The target, ribosomal protein bL9 from a Candidatus Uhrbacteria bacterium (possibly just one domain): MKVVFLQTVKKVAQKGVVKEVADGYARNFLIPHGLAKPATAEALQELKAEAERRKREAEEDLARVERIADSLDGYELEITVKISPAGTFYGGLAVKRISEELKKRGFSIAPEQISFKTDGPIKEPGAYEAVINFDHGLEAEIKIMVEGKEETL

The starting binder, a 93-residue minibinder: SERDVLVAKIMFERYLNDPGMPLKELRKVARNLRRAIRLVKKELERTQEKVESGEIPADPVAREHREKIYKELQEMLEIVEKEIAKVEAAEAQ

Here is the predicted structure of the unmutated complex.
Amino acid sequence: MKVVFLQTVKKVAQKGVVKEVADGYARNFLIPHGLAKPATAEALQELKAEAERRKREAEEDLARVERIADSLDGYELEITVKISPAGTFYGGLAVKRISEELKKRGFSIAPEQISFKTDGPIKEPGAYEAVINFDHGLEAEIKIMVEGKEETL
Amino acid sequence: SERDVLVAKIMFERYLNDPGMPLKELRKVARNLRRAIRLVKKELERTQEKVESGEIPADPVAREHREKIYKELQEMLEIVEKEIAKVEAAEAQ
Repeated sequence: MKVVFLQTVKKVAQKGVVKEVADGYARNFLIPHGLAKPATAEALQELKAEAERRKREAEEDLARVERIADSLDGYELEITVKISPAGTFYGGLAVKRISEELKKRGFSIAPEQISFKTDGPIKEPGAYEAVINFDHGLEAEIKIMVEGKEETL
Repeated sequence: SERDVLVAKIMFERYLNDPGMPLKELRKVARNLRRAIRLVKKELERTQEKVESGEIPADPVAREHREKIYKELQEMLEIVEKEIAKVEAAEAQ
């Protein structure tokens, strides 16, 4: 008989699969234990409705991430960094600092999401580009405008 | 994960429903598909390693299901990559 699996049954079927099984197995084990039910028109409609609900949830998650990525794409971040009298940065400008500056502007972006497009760390004033990575392979590109400020004393 | 596979299919459906999809959006669909394929492949490899080590028993039904998903995603990616190549060639002309 055809059944809809309500739970994953190891070595038999994944949850949500429609499969032909032996009648005795269905009647005496799967159905009584709530592991499957007969593949009636109603059961197939319920399976379809559950799949559509999961699809809508995935669409909503994608749309949420897309809105965030779109709001950041092309964003220009201005940062002032302390420089030596020689005009160089002490150390370098790290992704952690970019994350902190984005947070000040209302963007909750973890350092792990940020990649500089340049080879090596940012060590001098200038215009730079970075990629912000999101779930689902979504990206935003931002411009980072770095200005030097001489340390007093 | 099931969510990542669903999102990949959603983005591929956008491609199917938009005959004039811009190159930037096509590349987004392809990038998403590559990510989903990588995740499914890693799951297949990790599960196989656990079966071979004896950590878990073999489950051929579960493996066949995941392999089917993997193949479906690869087919979608091939279609999108062909369209990208076609559009790139047209823009270079």

The binder's first helix lay along a charged target helix running through R54 to E66. Its second helix reached the target's D73, H136 and the strand from G137 to E139, while its third helix and the preceding loop met the target loop around K11.

All structures and outcomes here were predicted by a model, and real binding may differ. Each design was built on and compared with the template, meaning the best binder up to that point. Swap positions always refer to the binder.

## Design 1: positions 24 and 31

The swaps were K to E at position 24 and R to A at position 31. K24 had formed a salt bridge with the target's D73. R31 had paired with the target's E139 and hydrogen-bonded to the backbone of G137.

The predicted outcome was a decline in binding. Neither new residue held a steady contact, although the binder's D4 gained a hydrogen bond to the target's H136. Removing positive charges that faced acidic partners probably explained the loss, and the starting binder remained the template.

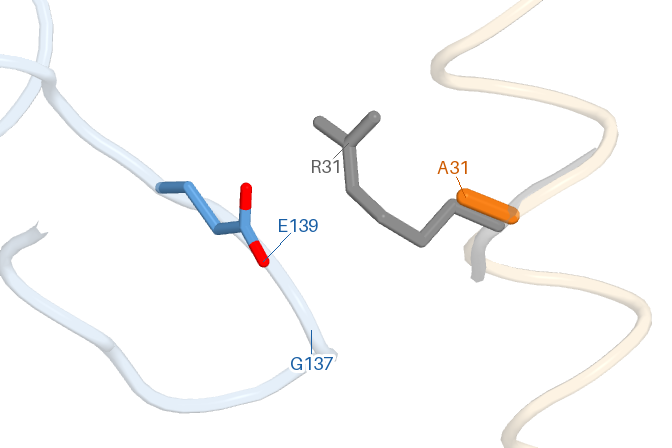
R to A at position 31 by the target's G137 and E139, with the old side chain gray, the new one orange and target residues blue. In every panel, a dashed line is a polar contact in that particular model; the text follows the consensus of the predictions, so the two can differ.

## Design 2: positions 6 and 14

This design changed L to W at position 6 and R to I at position 14. L6 had rested against the target's R54 and A58, and R14 had made a salt bridge with its E66.

The pair lowered predicted affinity sharply, and the binder could not be placed with confidence. Tryptophan may have been too bulky, and isoleucine has no charge to offer E66. Either could have been responsible.

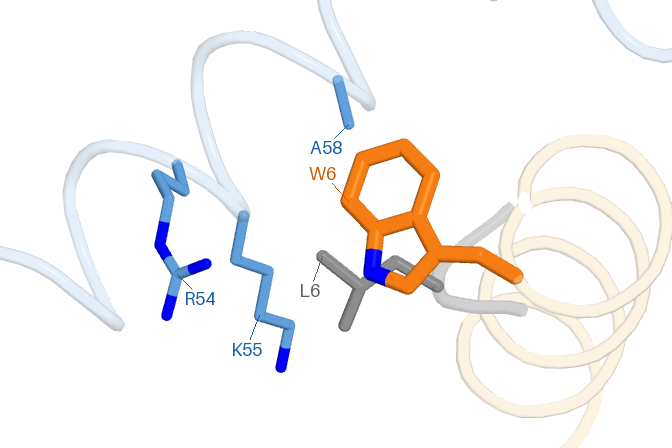
L to W at position 6, with the target's R54, K55 and A58.

## Design 3: positions 14 and 24

R to P at position 14 came with K to M at position 24, replacing the partners of the target's E66 and D73.

Versus the template, this design was predicted to bind far worse. Neither replacement kept a stable contact, and the binder shifted. Its R3, E13 and D59 lost their links to the target's D61, K55 and K11, respectively. Besides removing charge, proline may have distorted the first helix, since it cannot donate a backbone hydrogen bond.

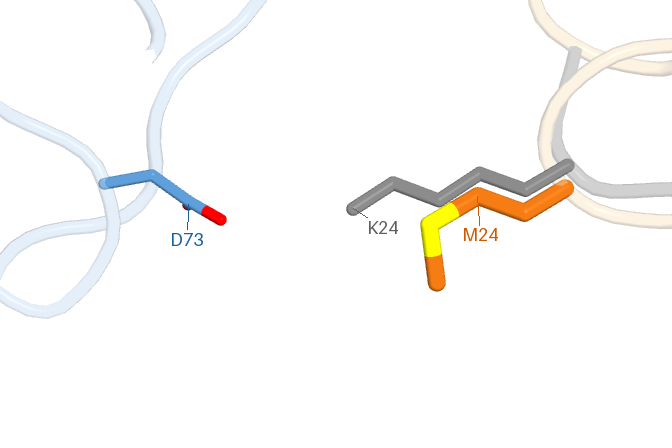
K to M at position 24, with the target's D73.

## Design 4: positions 13 and 62

The swaps were E to M at position 13 and A to H at position 62. E13 had paired with the target's K55, while A62 had only grazed its Q14.

For modelled binding, the combination was harmful. H62 lay against Q14 and hydrogen-bonded to it, but M13 found no lasting partner. The binder's I10 lost touch with K55, and its D59 and V61 loosened their hold on the target loop. The new contacts apparently did not make up for these losses.

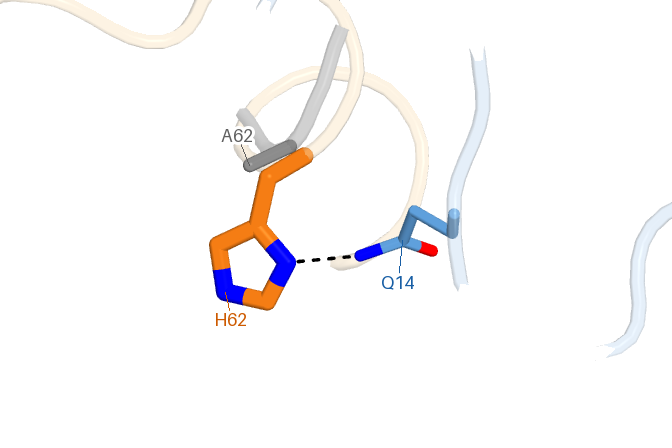
A to H at position 62, with the target's Q14.

## Design 5: positions 14 and 62

R to N at position 14 was combined with A to V at position 62. The arginine had bridged to the target's E66, and the alanine had brushed its Q14.

Predicted engagement with the target faded badly. V62 settled against Q14 and the binder's K28 found the target's D70, but N14 made no steady contact and the binder's R3 lost the target's D61. Short, neutral asparagine was probably a poor stand-in for arginine.

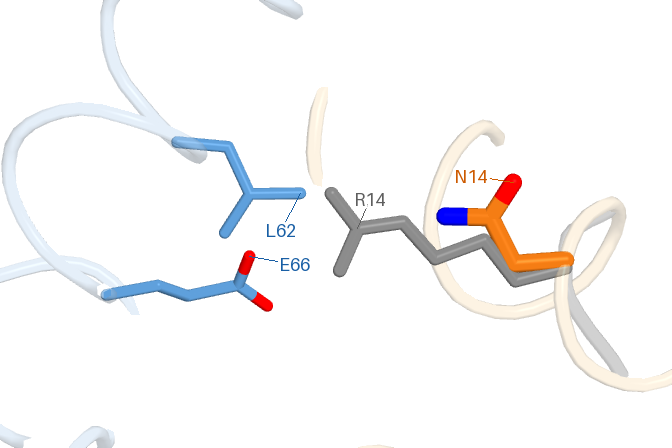
R to N at position 14, with the target's L62 and E66.

## Design 6: positions 2 and 14

Here the swaps were E to Q at position 2 and R to W at position 14. The old residues had formed salt bridges with the target's R54 and E66, respectively.

The result was a steep decline in expected binding, with no reliable binding arrangement. Neutralizing charges at opposite ends of the first helix's contact face may have left it poorly anchored.

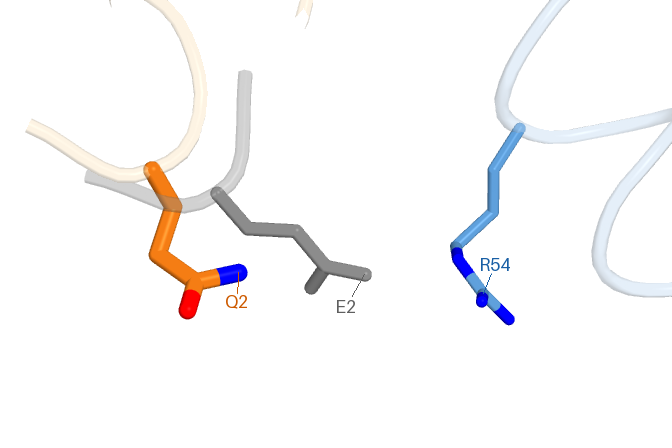
E to Q at position 2 by the target's R54, with the variant laid onto the template's pose.

## Design 7: positions 6 and 13

This design took L to M at position 6 and E to R at position 13. L6 had sat against the target's R54 and A58, and E13 had paired with its K55.

Together they reduced predicted affinity. M6 kept leucine's contacts, but R13 put a positive charge beside K55, and the binder's I10 lost contact with that lysine. Turning attraction into repulsion seemed the likelier cause.

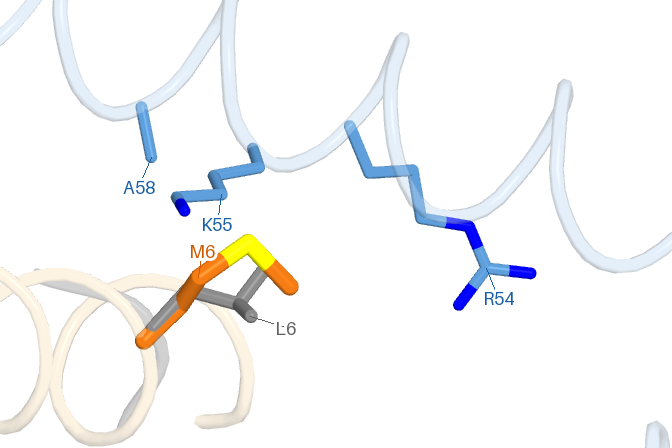
L to M at position 6, with the target's R54, K55 and A58.

## Design 8: positions 10 and 14

The swaps were I to L at position 10 and R to K at position 14. I10 had nestled among the target's K55, A58 and E59, while R14 had paired with its E66.

This design was predicted to bind much worse than the template. Yet L10 touched the same residues, K14 kept the salt bridge, and extra charge pairs appeared elsewhere. The contacts did not explain the drop. Isoleucine's branching or arginine's broad hydrogen-bonding tip may have mattered.

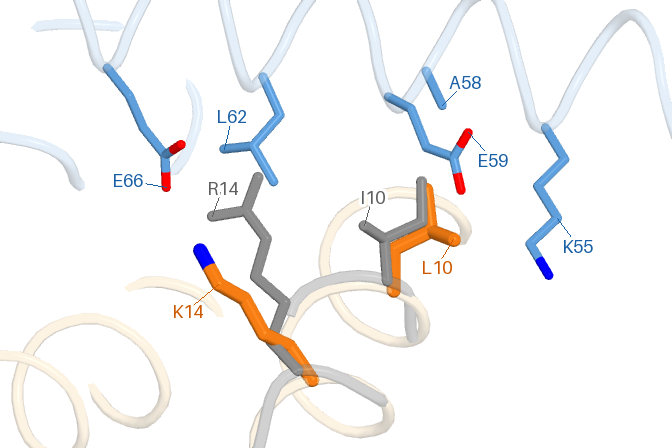
I to L at position 10 and R to K at position 14, with the target's K55, A58, E59, L62 and E66.

## Design 9: positions 14 and 32

R to H at position 14 came with N to Y at position 32. R14 had bridged to the target's E66, and N32 had leaned on its H136 and hydrogen-bonded to that residue's backbone.

The swaps were very harmful to computed binding. H14 only skimmed the target's E59. Y32 spread across the target's L62, H136 and L138 and hydrogen-bonded to E66, but the binder's K24 and R31 lost their bonds to D73 and G137. The ring may have displaced the second helix, compounding the loss of arginine.

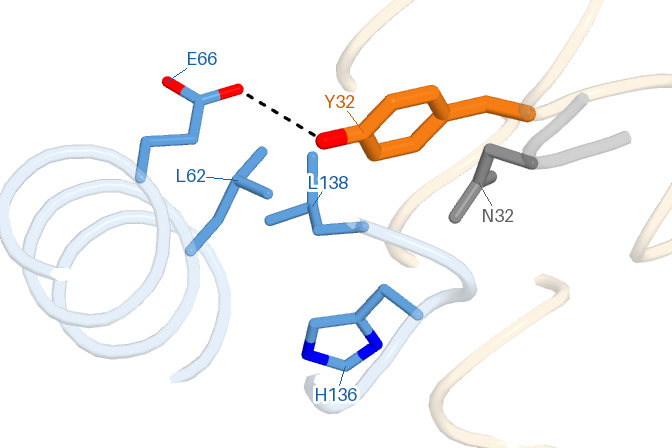
N to Y at position 32, with the target's L62, E66, H136 and L138.

## Design 10: positions 6 and 28

The swaps were L to F at position 6 and K to R at position 28. L6 had touched the target's R54 and A58, and K28 had lain against its L138.

Modelled engagement weakened. R28 kept L138 and added a salt bridge to the target's D70, while F6 traded A58 for K55. The binder's I10 lost K55, and its D59 and V61 lost contacts with the target's K11. The rigid ring may have fitted poorly between the helices.

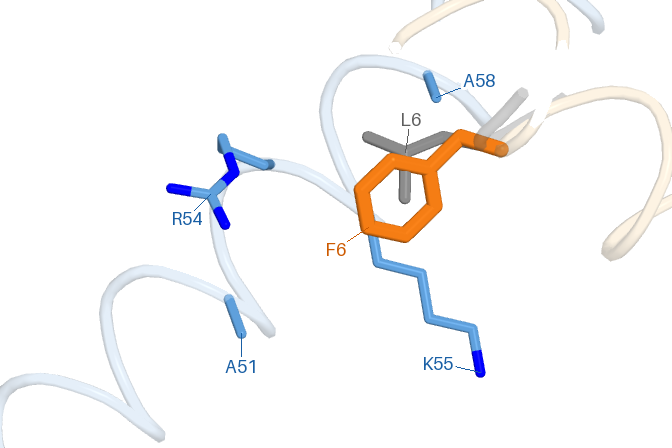
L to F at position 6, with the target's A51, R54, K55 and A58.

## Design 11: positions 28 and 61

K to R at position 28 was now paired with V to M at position 61. K28 had touched the target's L138, and V61 its K11 and V12.

The prediction was essentially no change in binding, so the template stayed. R28 again reached D70, and M61 extended to the target's A13, but the binder's D59 lost its hydrogen bond to K11's backbone. Gains and losses may have cancelled. The result also cast more suspicion on F6 in the previous design.

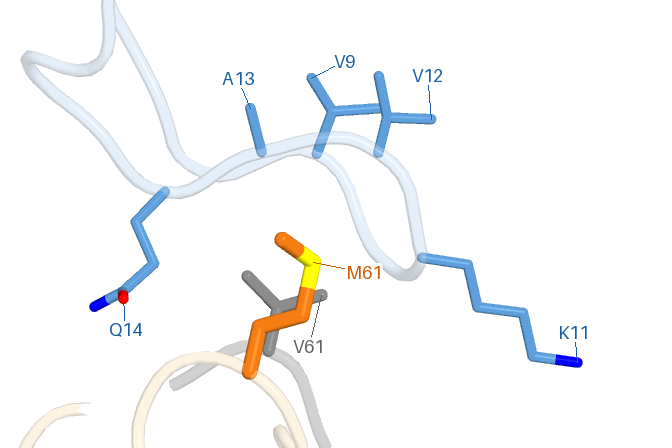
V to M at position 61, with the target's V9, K11, V12, A13 and Q14.

## Design 12: positions 2, 10 and 31

This design combined E to K at position 2, I to E at position 10 and R to Y at position 31. On the target, E2 had paired with R54, I10 had contacted K55, A58 and E59, and R31 had held G137 and E139.

These swaps cut predicted affinity drastically and left the binder's placement uncertain. In the old arrangement, K2 would have faced a positive residue, E10 would have crowded acidic E59, and Y31 could not have formed a salt bridge. Any of these might have contributed.

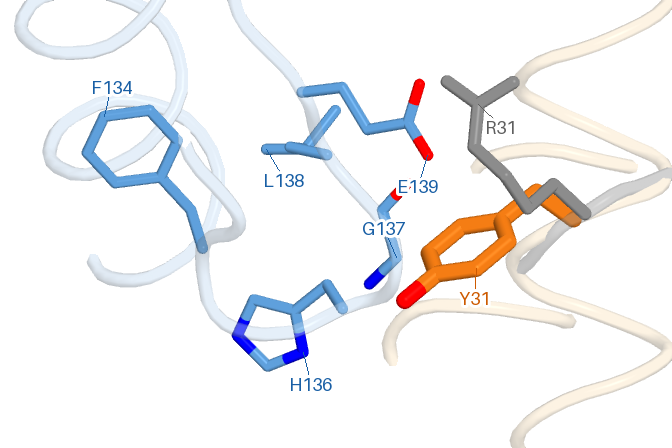
R to Y at position 31 by the target's F134, H136, G137, L138 and E139, with the variant laid onto the template's pose.

## Design 13: positions 2 and 7

The swaps were E to T at position 2 and V to A at position 7. E2 had bridged to the target's R54, and V7 had sat against its L62 and H136.

Compared with the template, predicted binding was far weaker. T2 had no consistent partner, and A7 touched H136 but no longer L62. Losing a charge pair while opening a gap in the hydrophobic packing probably accounted for it.

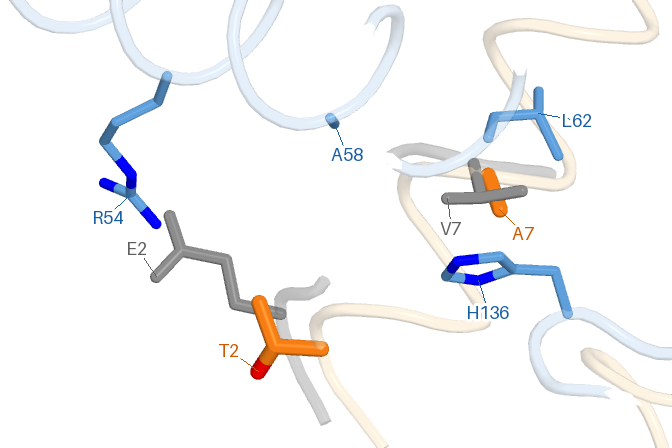
V to A at position 7 and E to T at position 2, with the target's R54, A58, L62 and H136.

## Design 14: positions 14, 31 and 35

The swaps were R to Q at position 14, R to V at position 31 and R to K at position 35. These arginines had engaged the target's E66, its G137 and E139, and its H136, respectively.

The combination was strongly detrimental to expected binding, and no trustworthy pose emerged. Neither glutamine nor valine can form a salt bridge, so the first and second helices may have lost their grip together.

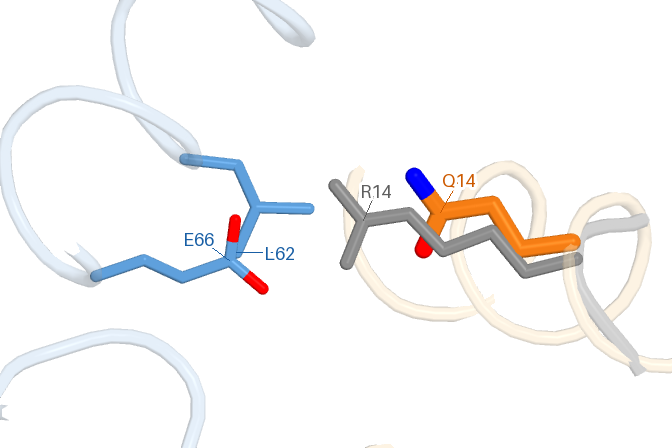
R to Q at position 14 by the target's L62 and E66, with the variant laid onto the template's pose.

## Design 15: positions 32 and 35

N to S at position 32 came with R to V at position 35. Both old residues had pressed against the target's H136, and N32 had also hydrogen-bonded to its backbone.

Predicted engagement strengthened, and this design became the template. S32 kept the backbone bond, V35 lay against H136, and the binder's D4 gained a hydrogen bond to that histidine. Smaller side chains may have let H136 settle more comfortably. D4's bond had also appeared in designs 1 and 9, so it was not sufficient by itself.

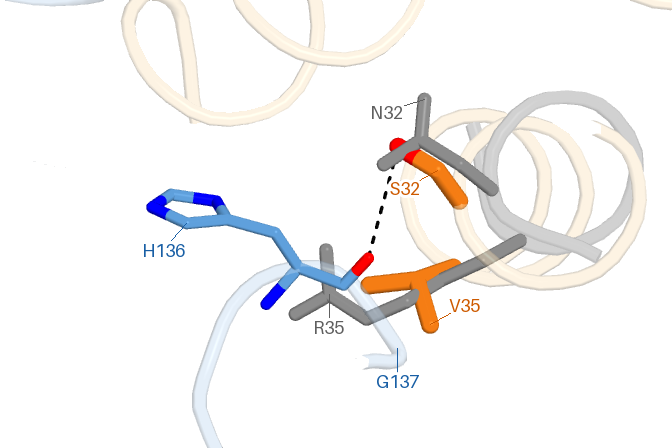
R to V at position 35 and N to S at position 32, with the target's H136 and G137.

## Design 16: positions 2, 4 and 14

The new template received E to A at position 2, D to T at position 4 and R to Y at position 14. The old residues had bonded to the target's R54, H136 and E66, respectively.

The outcome was a large decline in modelled binding, without a dependable pose. Stripping so much polar anchoring from the first helix was the likely cause, so these swaps were dropped.

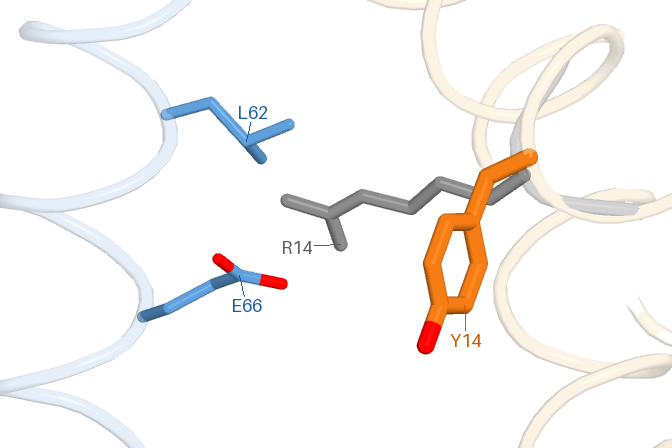
R to Y at position 14 by the target's L62 and E66, with the variant laid onto the template's pose.

## Design 17: positions 6 and 57

The swaps were L to M at position 6 and P to E at position 57. L6 had contacted the target's R54 and A58, while P57, in a binder loop, had made no steady contact.

The pair raised predicted affinity and was carried forward. M6 added the target's K55 to leucine's contacts, and E57 lay along the target's K11 and formed a salt bridge with it. The new charge pair and methionine's flexible fit may each have helped. This also supported blaming R13 in design 7.

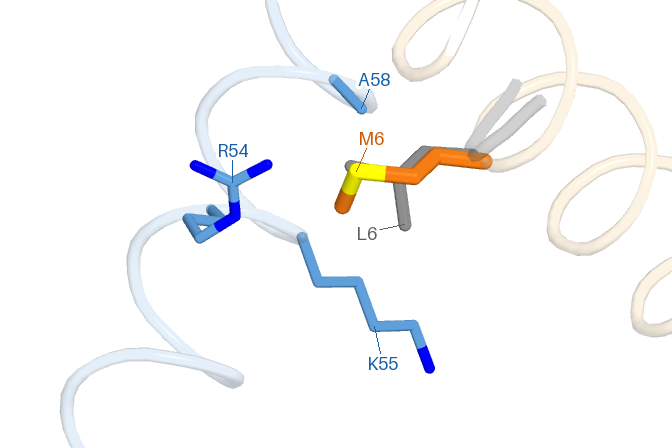
L to M at position 6, with the target's R54, K55 and A58.

## Design 18: positions 11, 12 and 35

This design changed M to L at position 11, F to Y at position 12 and V to H at position 35. M11 had touched the target's L62, and F12 had no regular target contact. In this template, V35 only brushed the target's H136 and G137.

It was predicted to bind better than the template, and the swaps were kept. L11 retained L62, Y12 stayed clear of the target, and H35 made fuller contact with H136 and G137. The binder's R3 also reached H136. Closer packing there may have outweighed R31's lost bond to G137 and the approach of the binder's E25 to like-charged E66.

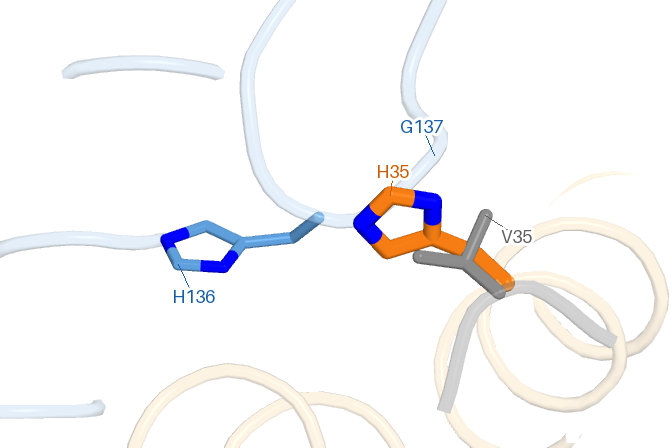
V to H at position 35, with the target's H136 and G137.

## What the target wants

Design 18 was the best overall, with a confidently modelled interface and far better predicted binding than the start. It carried M6, L11, Y12, S32, H35 and E57.

The final binder: SERDVMVAKILYERYLNDPGMPLKELRKVARSLRHAIRLVKKELERTQEKVESGEIEADPVAREHREKIYKELQEMLEIVEKEIAKVEAAEAQ

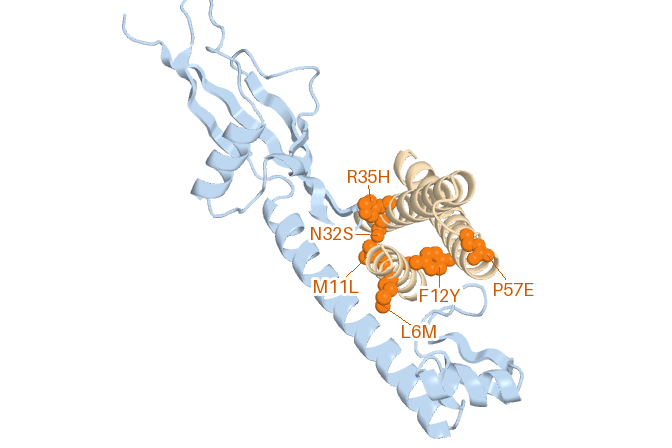
The whole final complex, with the target pale blue, the binder pale orange and side chains that differ from the start as orange spheres.

Along the target helix, the predictions favored a hydrophobic strip of M6, V7, I10 and L11, framed by matching charges. The binder's E2 and E13 faced the target's R54 and K55, and its R3 and R14 faced D61 and E66. Every design replacing R14 fared far worse, even with lysine, although that swap was never tested alone.

On the second helix, the predictions favored keeping K24 and R31 opposite the target's D73 and E139. Its H136 suited a small hydrogen-bonding residue at position 32 and histidine at 35, with the binder's D4 nearby. At the target's K11, they favored acidic residues at positions 57 and 59, supported by V61.

Because swaps came in groups, individual effects remained inferences. Still, the predictions argued against removing or reversing the paired charges, placing aromatic rings at positions 6 or 32, shrinking V7 and changing I10. Extra contacts at positions 28, 61 and 62 brought no predicted gain in designs that lost contacts elsewhere.